Biochemist: This site on a Bacillaceae quinol monooxygenase mixes greasy side chains with acids and amides, spread over helices and strands. How does a nanobody cover the hydrocarbon without leaving polar groups stranded?

The target sequence is: MTEIIINAVLKAKSGKGELLRKELLNLVEASRMEDGCLQYTLHESVENSDTFIFYERWKDEEALIFHMNAEHYKYCGQQTEPLLEKQEIHRLQIVNS

The starting nanobody is: EVQLVESGGGLVQPGGSLTLSCAASGFIDSFDLIAWYRQAPGKKRELVAGILSGGKAFYADSVKGRFTISRDNAKNSVYLQMNSLRAEDTAVYYCAAVDLLAIVFFPKYYWGQGTLVTVSS

Folding the sequences together gives this model.
């Protein structure tokens, strides 16, 4: 079984950072209760205000898919859509040398 | 662009079986997930079963052991075998090709038109 590593970058619209932070923290709480969630950590950038970054680890692809179909995920999407200026999502692979 | 066409729905008695088919007009192996969803009247659309790009299948708890999803790459098609059907399985069933990482919170879905399954005596 190969763990799934996700990095999601979310930048709030000007003046919306506090509102975005609150919604994203609620998502963290609910997501950590999911059986397949190995890590769900929210970071904020010290250099770029209103920029937040999720680092996520999931047991497998099935776990990630159930996360993305969960009500708390969909709800967070609905609440944060008007708050977001930019977003990107990356599936990561560890670089071993 | 991908187009999906479902078929195989119909009226069946409790305990019966149906096979749903999803034929694609584009390359379905380029999507993270090909899945069956269903929507009963007055309810939201829910995930029933999925098959990942690597071939692994998974199921919602409510259908586990009764439904089987499969892929036929030569026919560019995905199938849902539904056994031991119950009244609560009555719904419109949708095939979807899903790009999970298109936009944060908003996976991109390419939906078929749906096929009605009615389980009734």
């Amino acid at each position: 079984m190969t763990e799934i590593i996700i990095n999601a970058v979310l930048k709030a619209k000007s003046g919306k950072g506090e509102l975005l932070r609150k919604e994203l923290l609620n998502l963290v709480e609910a997501s950590r209760m999911e059986d397949g969630c190995l890590q769900y950590t929210l970071h904020e950038s010290v250099e770029n205000s209103d920029t937040f970054i999720f680092y996520e680890r999931w047991k497998d692809e099935e776990a990630l898919i159930f996360h993305m179909n969960a009500e708390h995920y969909k709800y967070c999407g609905q609440q944060t859509e008007p708050l977001l200026e930019k977003q990107e999502i990356h599936r990561l692979q560890i670089v071993n040398s | 662009e991908v187009q999906l066409v479902e078929s195989g729905g119909g009226l069946v008695q409790p305990g019966g079986s149906l096979t749903l088919s999803c034929a694609a007009s584009g390359f379905i192996d380029s999507f993270d997930l090909i899945a069956w969803y269903r929507q009963a009247p007055g309810k939201k659309r829910e995930l029933v079963a999925g098959i990942l790009s690597g071939g692994k299948a998974f199921y919602a708890d409510s259908v586990k052991g009764r439904f089987t999803i499969s892929r036929d790459n030569a026919k560019n098609s995905v199938y849902l075998q539904m056994n031991s059907l119950r009244a609560e399985d009555t719904a419109v069933y949708y095939c979807a090709a899903v790009d999970l990482l298109a936009i944060v919170f908003f996976p991109k879905y390419y939906w078929g038109q749906g096929t009605l399954v009615t389980v009734s005596s």

Structural biologist: We can follow that through single mutations, each made on the best nanobody so far, the working design. Every structure and every effect on binding here is a computed prediction, not a measurement. Numbering runs sequentially along each chain and follows no antibody scheme.

Biochemist: Take A102P, in the nanobody's CDR3 loop. Ala102 has no steady contact with the target. What does proline do?

Structural biologist: It is predicted to impair binding, and the candidate has no reliable placement on the target. Proline restricts the backbone and removes an amide hydrogen, which may disturb the loop's shape. Alanine stays.

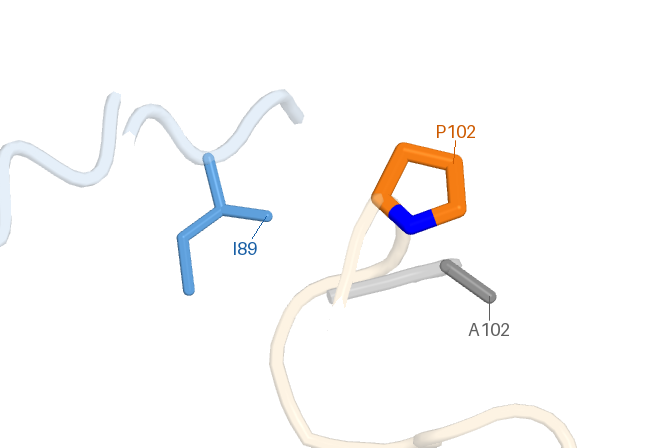
A102P is shown near target Ile89, with the old side chain gray, the new one orange and the target's residues blue. Only one of the repeated predictions is pictured each time, with dashes for its possible hydrogen bonds; the description keeps to bonds found in a majority of the models.

Biochemist: Further along CDR3, Phe106 rests against Gly77 and Glu81 on a target helix. What about F106W?

Structural biologist: That mutation is predicted to destabilize the complex. The pose is too uncertain to read new contacts, but the larger indole may fit poorly against the helix. We keep phenylalanine.

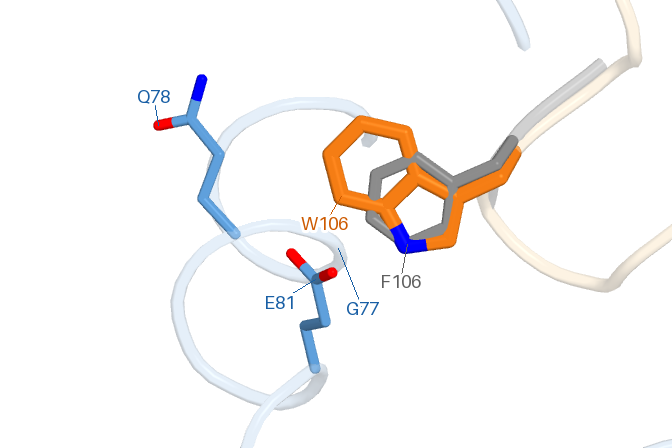
F106W is shown with target Gly77, Gln78 and Glu81.

Biochemist: L100E replaces a CDR3 leucine that touches the target's helical Ile65 and Met68. How does it fare?

Structural biologist: It is predicted to impair binding, with no dependable pose. A carboxylate would probably give up water beside those nonpolar side chains and get little in return. Leu100 remains.

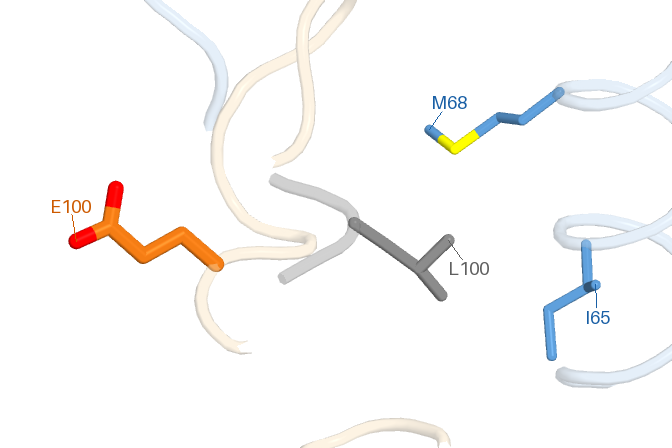
L100E is laid onto the earlier design's pose, beside target Ile65 and Met68.

Biochemist: Ile103, also in CDR3, only grazes Gln87 on a target strand. What happens with I103E?

Structural biologist: It is predicted to improve binding and becomes the working design. Glu103 settles against Gln87. The binder's Val104 also gains contact with target Ala8, and its Phe105 with target Leu24, while its Leu52 loses target Ile65. A polar side chain may suit the neighbouring amide better and let the loop seat more deeply.

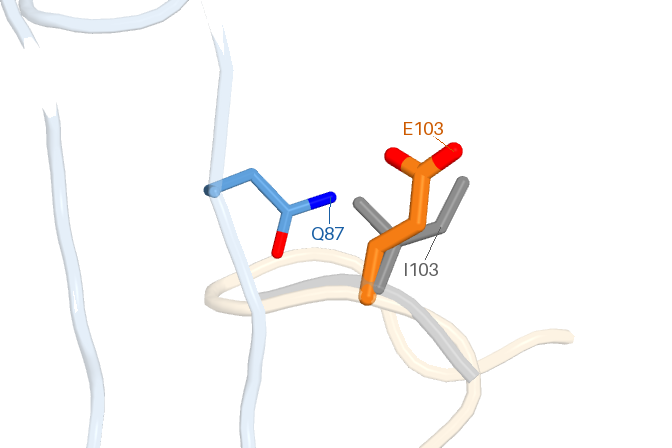
I103E is shown beside target Gln87.

Biochemist: Phe105 in CDR3 lies among target Leu10, Leu24, Leu27, Tyr73, Cys76 and Gly77, with a backbone hydrogen bond to Tyr73. What does F105H do?

Structural biologist: It is predicted to destabilize the complex greatly, and no trustworthy pose emerges. Histidine is aromatic, but probably too small and polar for this leucine-lined pocket. The candidate is dropped.

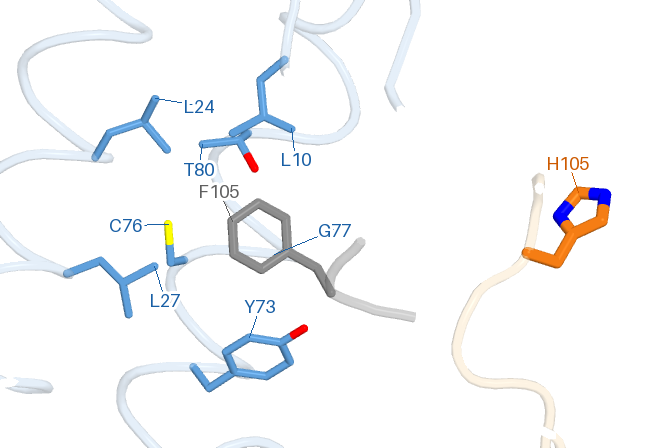
F105H is laid onto the earlier design's pose, among target Leu10, Leu24, Leu27, Tyr73, Cys76, Gly77 and Thr80.

Biochemist: And L101E? That CDR3 leucine leans on Ile89 in a target strand.

Structural biologist: This mutation is predicted to impair binding severely, leaving the nanobody's position unresolved. The likely cost is trading a hydrophobic contact for a charge beside isoleucine. Leucine stays.

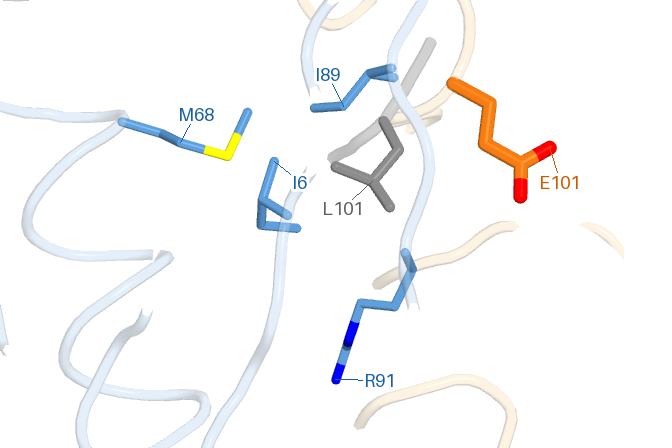
L101E is shown with target Ile6, Met68, Ile89 and Arg91.

Biochemist: Back to the binder's Phe105, amid the target's leucines and Tyr73. What about F105L?

Structural biologist: Leucine is predicted to impair binding sharply, again without a reliable pose. Taken with histidine, that suggests neither a ring nor greasiness is enough alone: the pocket seems to favor a large nonpolar ring. Phe105 is retained.

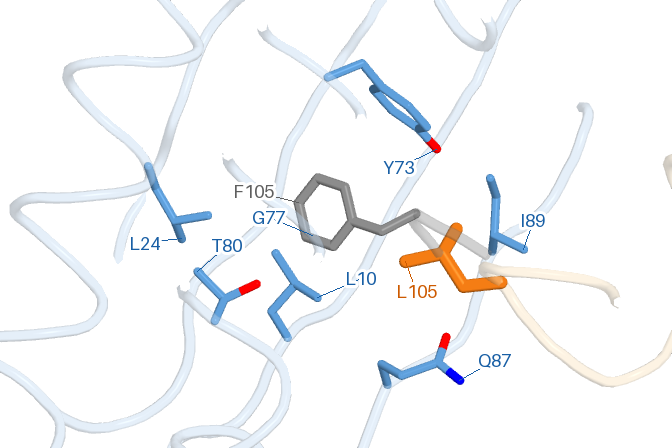
F105L is laid onto the earlier design's pose, with target residues including Leu10, Leu24, Tyr73 and Gly77.

Biochemist: Tyr109 in CDR3 hydrogen-bonds to target Asn69. What follows from Y109V?

Structural biologist: Binding is predicted to be essentially unchanged. Valine makes no steady target contact, so that hydrogen bond appears dispensable, perhaps because water can replace it. The working design keeps tyrosine.

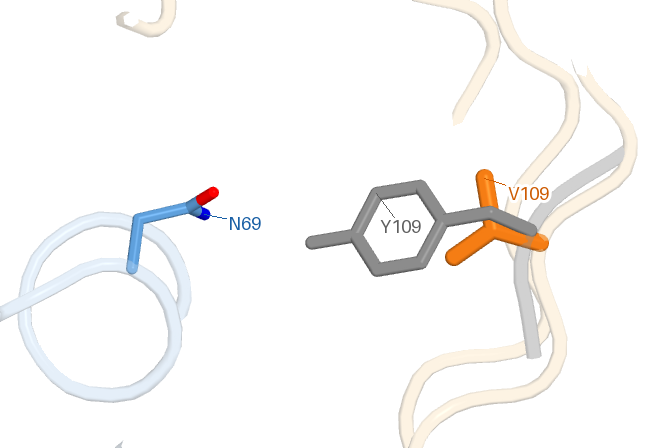
Y109V is shown with target Asn69.

Biochemist: In CDR2, Tyr59 just brushes target Glu62. How does Y59R do?

Structural biologist: It is predicted to stabilize the complex, and it is carried forward with Glu103. Arg59 still only brushes Glu62, while the binder's Leu101 gains contact with target Ile6. Longer-range attraction to the target's acidic Asp60, Glu61 and Glu62 is plausible, but no new salt bridge appears and the local contacts don't explain the gain.

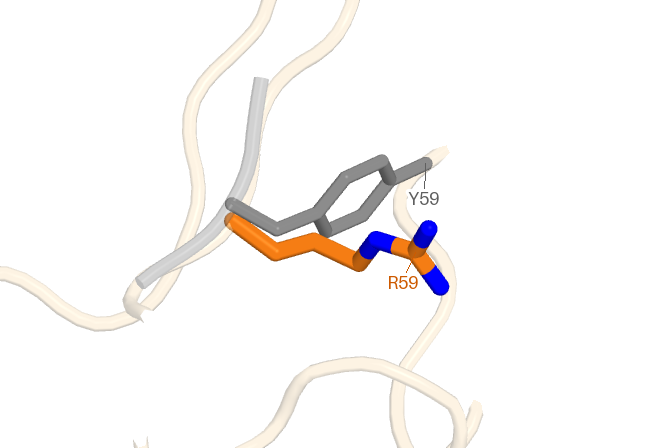
Y59R is shown with no target residue close enough to be drawn.

Biochemist: F106K changes the binder ring that lies against target Gly77 and Glu81. What is the result?

Structural biologist: It is predicted to impair binding. Lys106 touches Glu81 and forms a salt bridge with it, but loses Gly77. An ion pair probably cannot repay the loss of a flat ring over the stretch of helix that glycine leaves open. Phenylalanine stays.

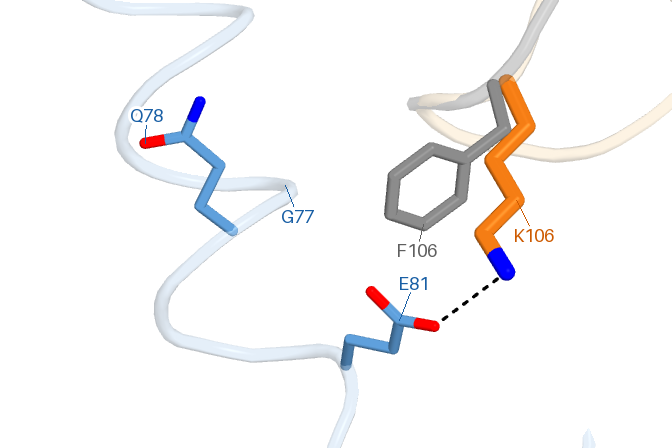
F106K is shown with target Gly77, Gln78 and Glu81.

Biochemist: What about A102P on the present working design, where Ala102 still lacks a steady target partner?

Structural biologist: Here it is predicted to destabilize the complex strongly, and the pose is uncertain. Seeing a penalty in both backgrounds supports the idea that proline interferes with the loop's backbone. We keep alanine.

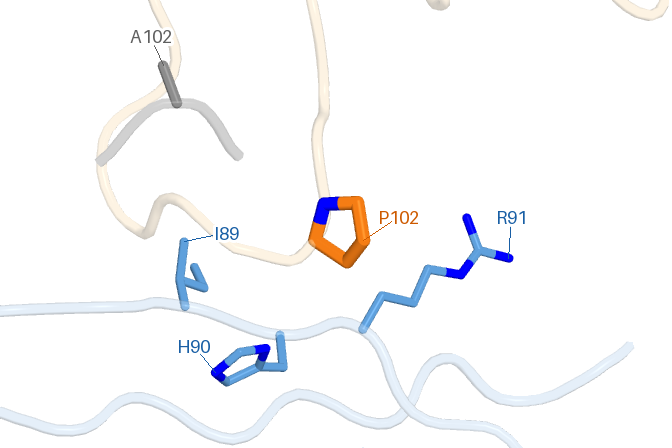
A102P is laid onto the earlier design's pose, near target Ile89, His90 and Arg91.

Biochemist: The binder's Leu100 sits against target Ile65 and Met68. What does L100F bring?

Structural biologist: It is predicted to impair binding. Phenylalanine touches the same residues, but the neighbouring Leu101 loses target Ile6. The ring may nudge the loop out of place, so this candidate is set aside.

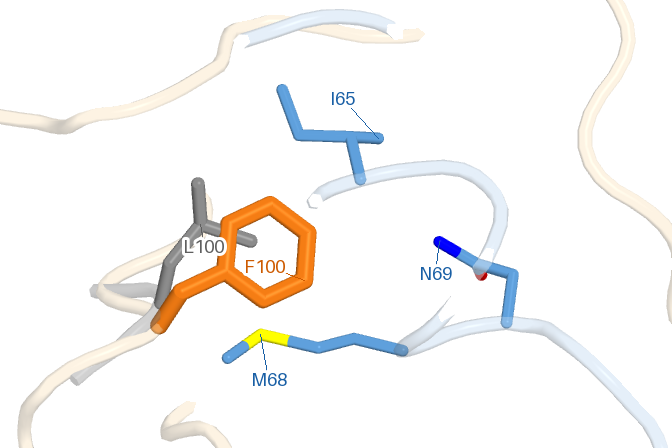
L100F is shown with target Ile65, Met68 and Asn69.

Biochemist: E103Q swaps the binder's acid, resting against target Gln87, for an amide. What happens?

Structural biologist: Predicted binding stays about the same. Gln103 only skims target Gln87 and Ile89. This suggests that the earlier gain over isoleucine does not depend on negative charge. Glu103 stays in the working design.

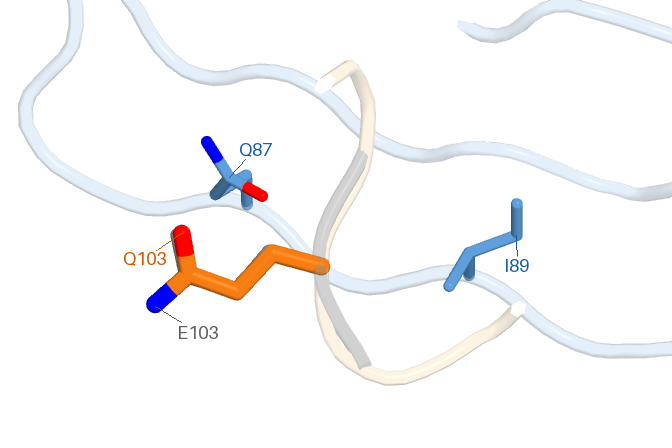
E103Q is shown with target Gln87 and Ile89.

Biochemist: Val104 in CDR3 nestles against Ala8, Leu10, Gln87 and Ile89 on the target's strands, with a backbone hydrogen bond to Gln87. What does V104A do?

Structural biologist: Alanine is predicted to impair binding greatly, and the nanobody can no longer be placed with confidence. Removing two methyl groups probably leaves a gap against the strands, and alanine may also hold an extended backbone less well than valine. Val104 remains.

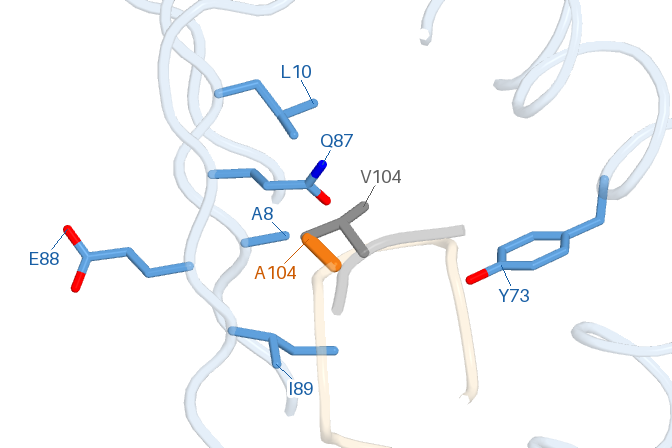
V104A is shown with target Ala8, Leu10, Tyr73, Gln87, Glu88 and Ile89.

Biochemist: And L100W, at the binder leucine beside target Ile65 and Met68?

Structural biologist: Tryptophan is predicted to destabilize the complex. Like phenylalanine, it keeps both partners while the binder's Leu101 loses target Ile6. With glutamate also disfavored, the position seems to suit a moderately sized aliphatic side chain. Leucine is kept.

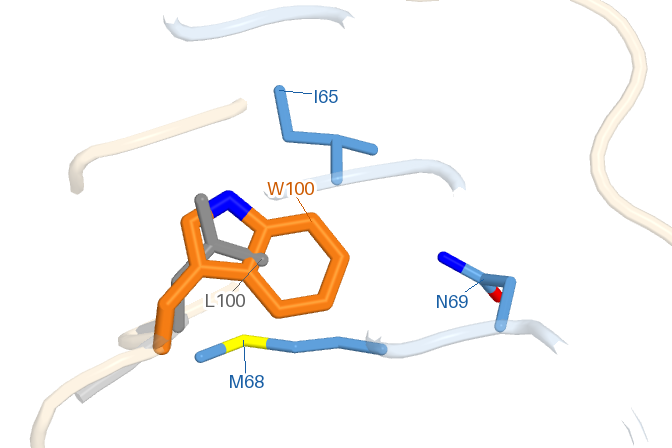
L100W is shown with target Ile65, Met68 and Asn69.

Biochemist: E103H puts an imidazole where the binder's glutamate meets target Gln87. How does that candidate fare?

Structural biologist: It is predicted to improve binding and becomes the working design. His103 still lies against Gln87. The binder's Val104 adds a backbone hydrogen bond to target Tyr73, and its Pro107 now meets target Met68 and Tyr73, though its Leu101 gives up target Ile6. The gain may come from a reseating of the loop, since histidine finds no new partner itself.

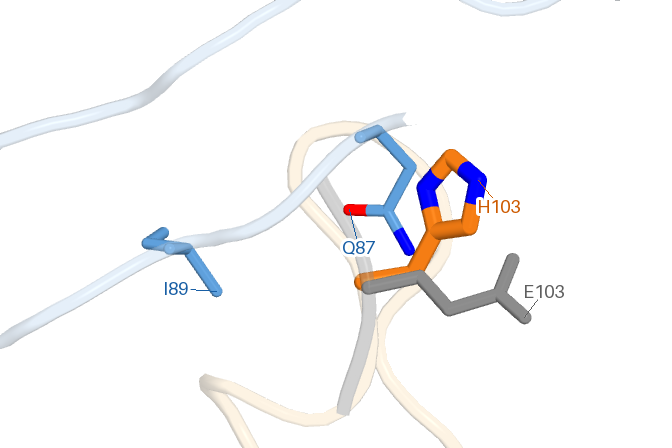
E103H is shown with target Gln87 and Ile89.

Biochemist: Which design comes out best overall?

Structural biologist: That one, which differs from the start by Y59R and I103H. It is predicted to bind far better than the starting nanobody, although confidence in its modelled interface is only moderate.

Its sequence is: EVQLVESGGGLVQPGGSLTLSCAASGFIDSFDLIAWYRQAPGKKRELVAGILSGGKAFRADSVKGRFTISRDNAKNSVYLQMNSLRAEDTAVYYCAAVDLLAHVFFPKYYWGQGTLVTVSS

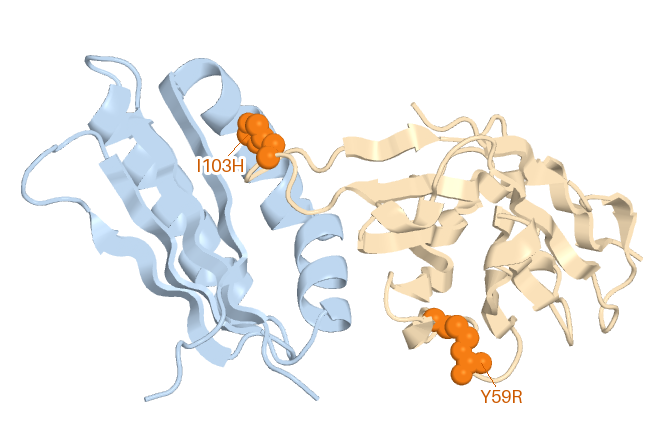
The whole final complex is shown with the target pale blue, the binder pale orange and the changed side chains, Arg59 and His103, as orange spheres.

Biochemist: So what does this target want from a binder?

Structural biologist: The predictions favor a closely fitted, mostly hydrophobic CDR3. That means Phe105 in the target's leucine-lined pocket, Val104 against its strands and Leu101 on its Ile89, with backbone hydrogen bonds to target Tyr73 and Gln87. On either side, they favor leucine at binder position 100, against target Ile65 and Met68, and phenylalanine at 106, over target Gly77.

Polar side chains are favored at binder position 103, beside target Gln87, where histidine is the best of those tried, and arginine is preferred to tyrosine at 59, near the target's acidic patch. The hydrogen bond from the binder's Tyr109 seems optional. The predictions argue against acids at 100 or 101, bulky rings at 100, proline at 102, smaller side chains at 104 or 105, and tryptophan or lysine at 106, even though lysine offers a salt bridge.